Target, a DUF4258 domain-containing protein from Planctomycetota: MQLFQKLKTLVFEERYVIGQHASERLEERGMMEWQAVVGLANGVLLKERLDAQPNPIIEVSQILEDGTRVKAVWSYLGNSGFAKLVTVHYFDEE

Starting nanobody: QVQLVESGGGLVQAGGSLRLSCAASGSISNIYYGGWYRQAPGKQRELVAAIIGRGRTLYADSVKGRFTLSRDNAKNTVYLQMNSLKPEDTAVYYCNVYSDTVYWGQGTQVTVSS

The site is mostly helical: target Q5, K8, T9, F12 and E13 form one stretch, followed by E14 in a loop, and W34, V37, V38, A41 and N42 form another. The nanobody, numbered sequentially, meets it with all three CDRs and some framework: its L47 and A50 cover target V38, while Y37, N96 and W104 hydrogen-bond to target N42. All structures and binding outcomes here are computer predictions, not measurements. Each mutant is compared with the parent, the best design so far.

## Mutant 1

L to R at position 58 replaces a CDR2 leucine resting on target W34. The mutant ranks lower and cannot be placed reliably, so the cause is unclear.

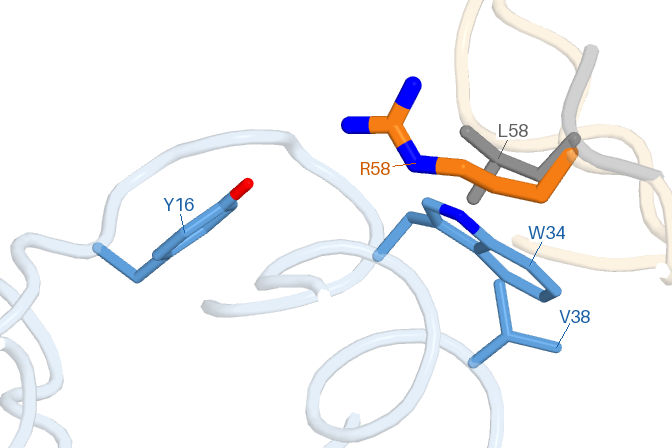
Position 58, L (gray) to R (orange), overlaid on the parent's pose near target W34 and V38 (blue). Only one of the repeated predictions is pictured each time, with dashes for its possible hydrogen bonds; some don't hold up in repeat predictions, and the text doesn't count them.

## Mutant 2

L to R at position 58 returns with Y to W at position 98. Y98, in CDR3, contacts target K8, T9 and F12 and hydrogen-bonds to T9 and the Q5 backbone. The pair is expected to hurt. With no dependable pose, tryptophan's role stays open.

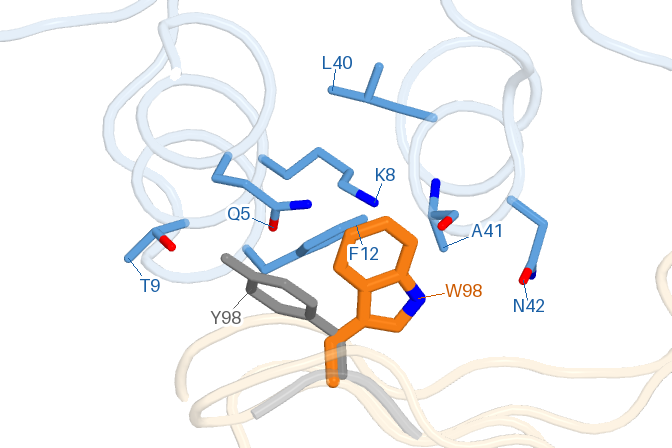
Y to W at position 98, overlaid on the parent's pose near target Q5, K8, T9 and F12.

## Mutant 3

Y to W at position 98 now accompanies G to A at position 53, where CDR2 makes a backbone-to-backbone hydrogen bond with target F12. This scores below the parent. The pose is uncertain, and either substitution could be responsible.

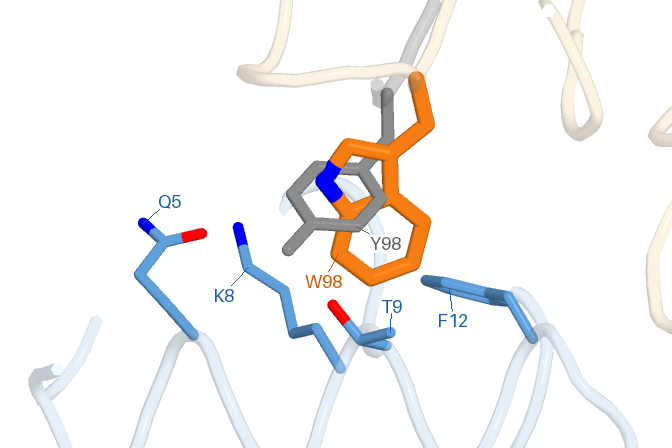
Y to W at position 98, overlaid on the parent's pose beside target T9 and F12.

## Mutant 4

Y to W at position 98 is paired with D to Y at position 100, a CDR3 residue without stable target contact. The mutant is expected to be a stronger binder and becomes the parent. W98 gives up tyrosine's hydrogen bonds but lies against target Q5, K8, T9 and F12. Y100 touches target M1 and forms a backbone hydrogen bond with Q5. Broader aromatic coverage of the helix may explain the gain, though neither substitution is tested alone.

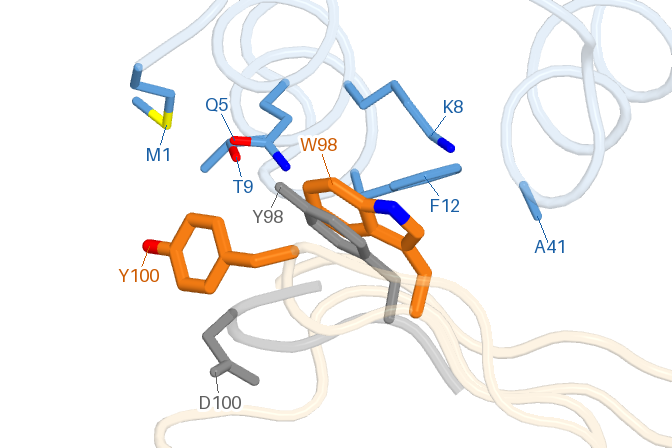
Y to W at position 98 and D to Y at position 100, with target M1, Q5, K8, T9 and F12.

## Mutant 5

Y to K at position 32 changes a CDR1 ring lying against target T9 and E13. It is predicted to impair binding severely, and no trustworthy pose emerges. Lysine could in principle pair with E13, but the ring's flat surface probably matters more.

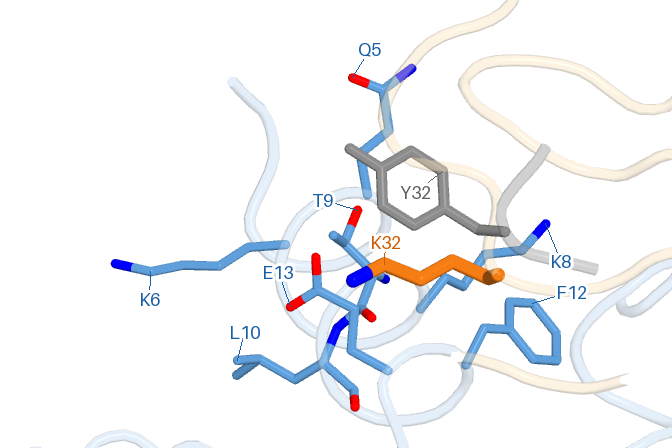
Y to K at position 32, overlaid on the parent's pose near target T9, F12 and E13.

## Mutant 6

Y to R at position 32 replaces the same ring, while N to R at position 96 replaces a CDR3 hydrogen-bond partner of target N42. The mutant ranks far lower, with its placement unresolved. Losing the ring may suffice, and arginine could also crowd N42.

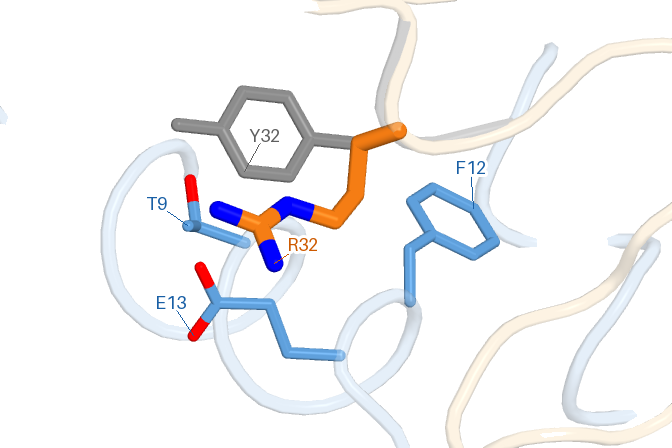
Y to R at position 32, overlaid on the parent's pose near target T9 and E13.

## Mutant 7

The substitutions are R to T at position 56 and V to T at position 102. R56, in CDR2, contacts target E14 and hydrogen-bonds to Y16; V102, in CDR3, only grazes target K8, A41 and N42. Together they are expected to help, and both are kept. T56 hydrogen-bonds to E14, while T102 remains peripheral. A short hydroxyl side chain may meet that carboxylate more neatly than flexible arginine, but the credit cannot be divided.

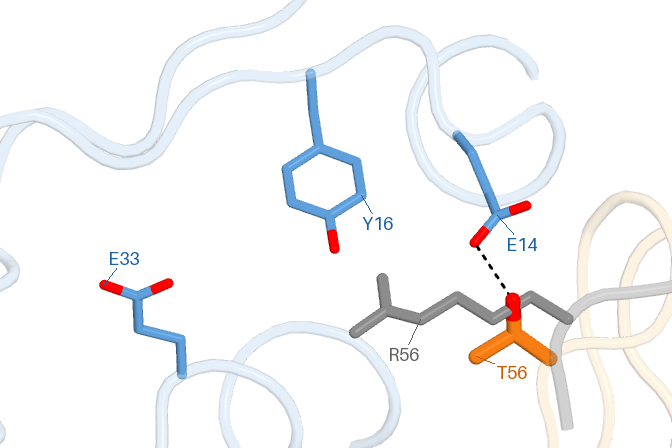
R to T at position 56, with target E14 and Y16.

## Mutant 8

Y to W at position 33 comes with I to V at position 52. Y33, in CDR1, sits against target F12, V38 and A41, and I52, in CDR2, against F12 and E14. The result scores far below the parent and has no reliable pose. Enlarging one side chain and shortening the other may spoil the fit around F12.

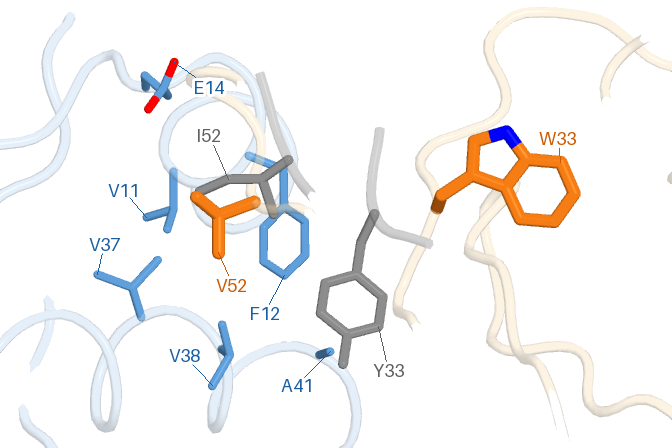
Y to W at position 33 and I to V at position 52, overlaid on the parent's pose near target F12, E14 and V38.

## Mutant 9

Y to F at position 33 removes just the hydroxyl from that ring, again alongside I to V at position 52. A much weaker binder is expected, and the pose remains doubtful. The shared valine could explain both losses, or position 33 may need tyrosine specifically.

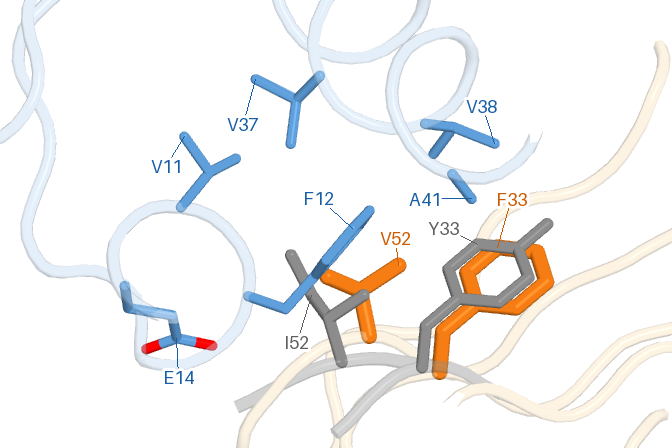
Y to F at position 33 and I to V at position 52, with target F12, E14 and V38.

## Mutant 10

L to R at position 58 is tried on the current parent, where leucine touches target W34 and V38. This time it is predicted to improve binding and is carried forward. R58 lies against W34, and arginine's flat, charged tip generally suits aromatic rings. The contacts don't explain the reversal from mutant 1, though the earlier removal of nearby R56 may make a positive charge easier to accommodate.

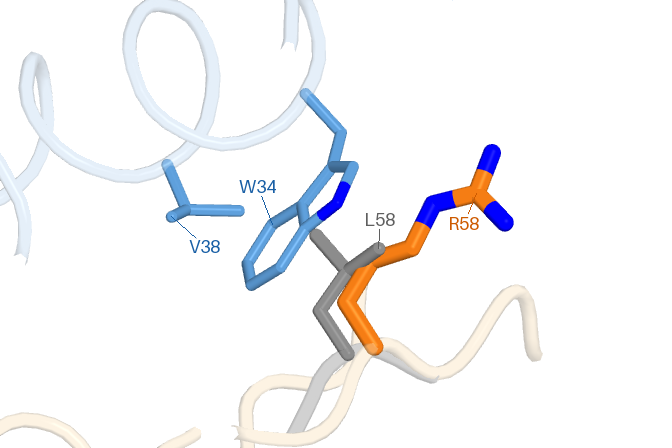
L to R at position 58, with target W34 and V38.

## Mutant 11

Y to R at position 33 replaces the ring against target F12, V38 and A41, and Y to W at position 59 alters a CDR2 residue that just brushes target W34. The pair is expected to hurt badly. No pose is convincing, but putting charge into that nonpolar patch is a plausible cause.

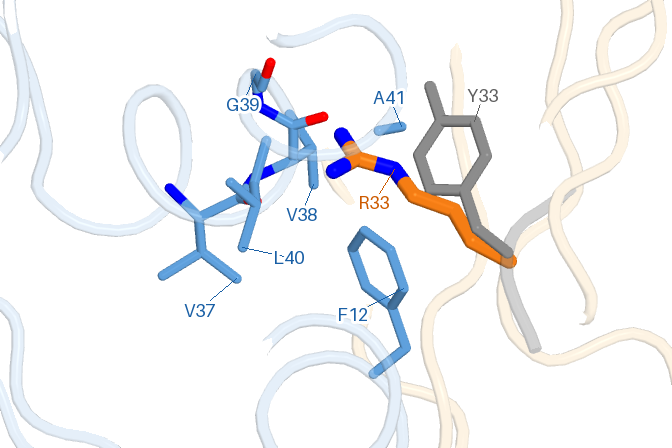
Y to R at position 33, overlaid on the parent's pose near target F12, V38 and A41.

## Mutant 12

Y to K at position 32 joins W to L at position 98, replacing the rings over target T9 and E13 and over K8, T9 and F12. The mutant ranks far lower and finds no dependable placement. K32 alone fared similarly, so this says little about leucine.

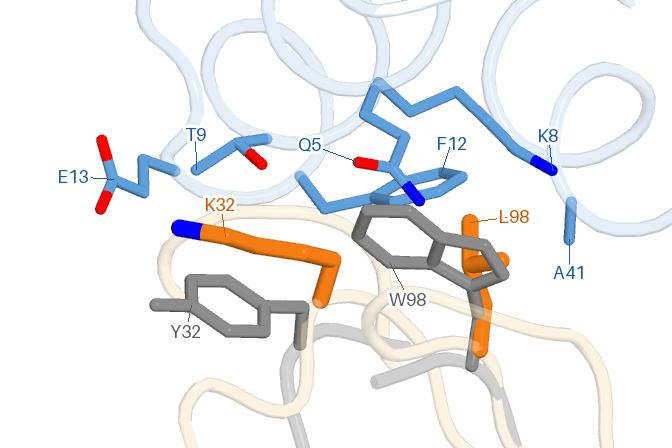
W to L at position 98 and Y to K at position 32, overlaid on the parent's pose near target T9, F12 and E13.

## Mutant 13

G to A at position 53 adds a methyl group at the backbone hydrogen bond to target F12. It scores far below the parent. The bond disappears, A53 hardly reaches F12, and binder R54 picks up contact with target E14. With these neighbors, the methyl apparently shifts the loop.

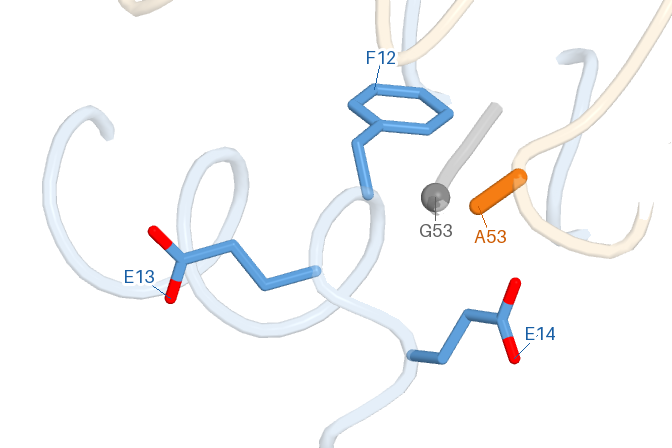
G to A at position 53, with target F12, E13 and E14.

## Mutant 14

Y to T at position 32 puts a small side chain in place of the ring over target T9 and E13. Binding is predicted to be greatly impaired. T32 touches target F12 instead, binder I52 loses F12, and binder D61 comes near the similarly negative target E65. The nanobody seems to shift without the ring, suggesting that positive charge was not the only problem at position 32.

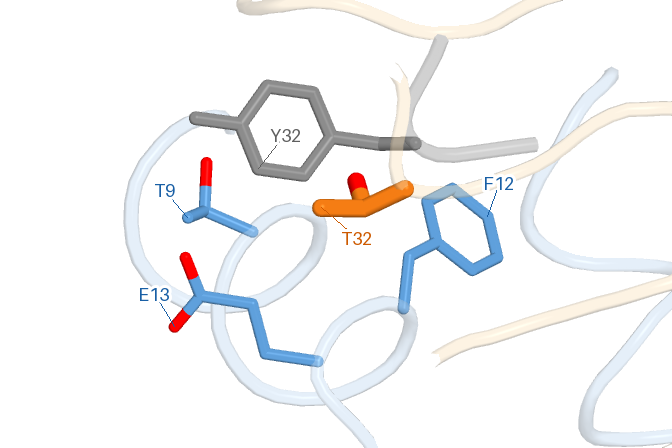
Y to T at position 32, with target T9, F12 and E13.

## Mutant 15

Y to P at position 33 and R to Y at position 58 alter the contacts with target F12, V38 and A41 and with W34, respectively. This is expected to be a far weaker binder. The pose is unreliable; proline may distort CDR1 besides removing the ring, but its effect is not isolated.

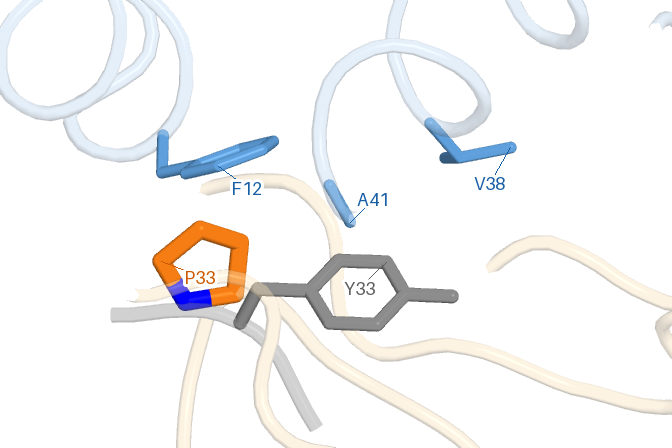
Y to P at position 33, overlaid on the parent's pose near target F12, V38 and A41.

## Mutant 16

R to K at position 58 changes the partner of target W34, and Y to Q at position 100 changes the residue with a backbone hydrogen bond to target Q5. The mutant ranks lower. K58 still meets W34, but Q100 keeps only a faint contact with Q5. Either the lost bond or lysine's smaller stacking surface could be to blame.

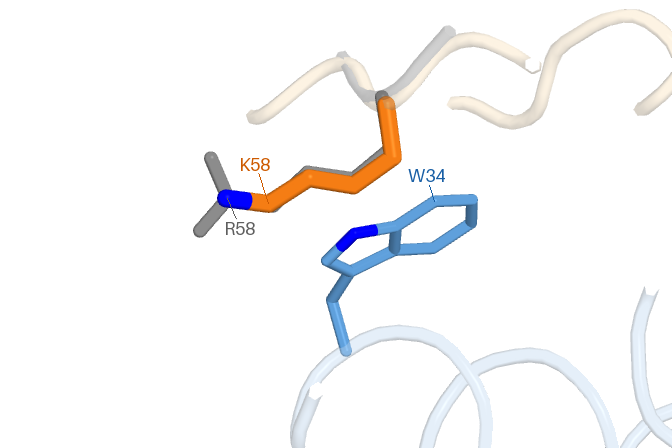
R to K at position 58, with target W34.

## Mutant 17

Y to W at position 33, against target F12, V38 and A41, is combined with Y to H at position 100, beside target Q5. It scores far below the parent, with an uncertain pose. Since I52 is intact here, suspicion of W33 grows, although H100 may contribute.

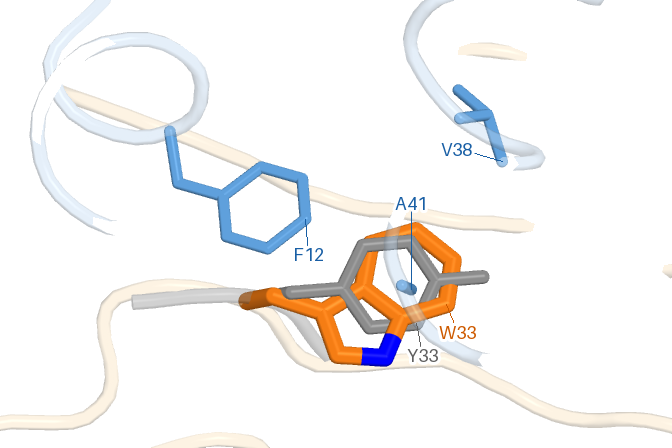
Y to W at position 33, with target F12, V38 and A41.

## Mutant 18

I to L at position 52, which contacts target F12 and E14, accompanies G to A at position 53, backbone-bonded to F12. The combination is predicted to improve binding and is kept. L52 touches E14 but no longer F12, while A53 preserves the backbone bond and adds contact with target E13. Binder L47 gains contact with target V38, and T56 with E14. Alanine alone ranked far lower on this same parent, so leucine, which branches farther from the backbone than isoleucine, probably lets the loop accommodate it.

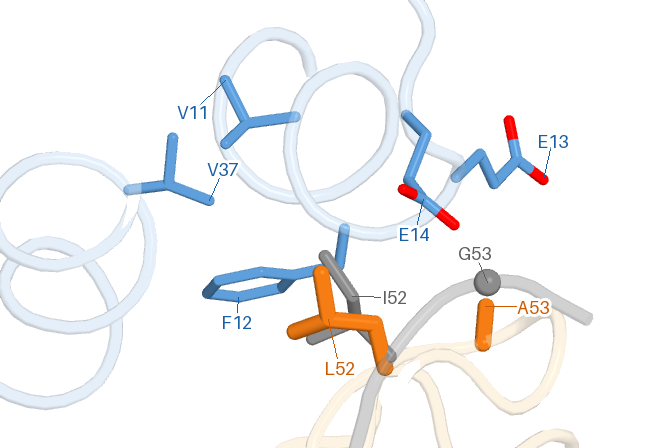
I to L at position 52 and G to A at position 53, with target F12, E13 and E14.

## What this target wants

Mutant 18 is the best overall, ranking far higher than the start, with a confidently predicted interface. It carries L52, A53, T56, R58, W98, Y100 and T102.

Final sequence: QVQLVESGGGLVQAGGSLRLSCAASGSISNIYYGGWYRQAPGKQRELVAAILARGTTRYADSVKGRFTLSRDNAKNTVYLQMNSLKPEDTAVYYCNVWSYTTYWGQGTQVTVSS

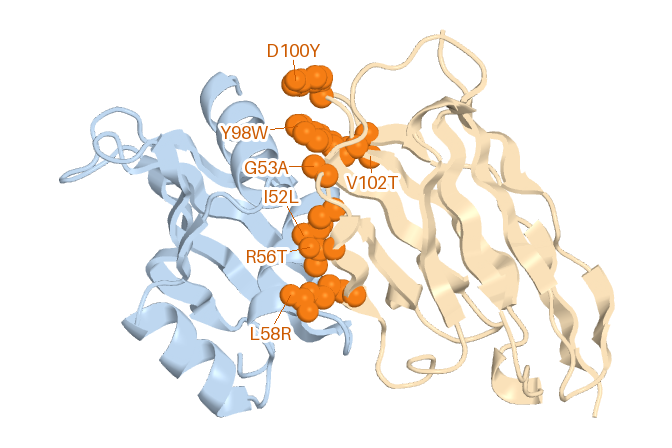
The final complex, target pale blue and nanobody pale orange, with side chains that differ from the start as orange spheres.

The predictions favor aromatic rings around target F12: binder Y32 toward T9 and E13, Y33 toward V38 and A41, and W98 along the helix from Q5, with Y100 holding a backbone bond to Q5.

In CDR2, they favor preserving the backbone bond from position 53 to target F12, a short hydrogen-bonding T56 at target E14, and, in this background, R58 against target W34. Binder L47 and A50 supply nonpolar cover for target V38, while Y37 and N96 supply hydrogen bonds to target N42; of these, only N96 was varied, and never alone.

Avoid replacing Y32 or Y33. Every such mutant ranks far lower, although position 33 always changed alongside another. Avoid judging a substitution outside its context, too: R58 ranks higher only in the later background, and A53 only beside L52.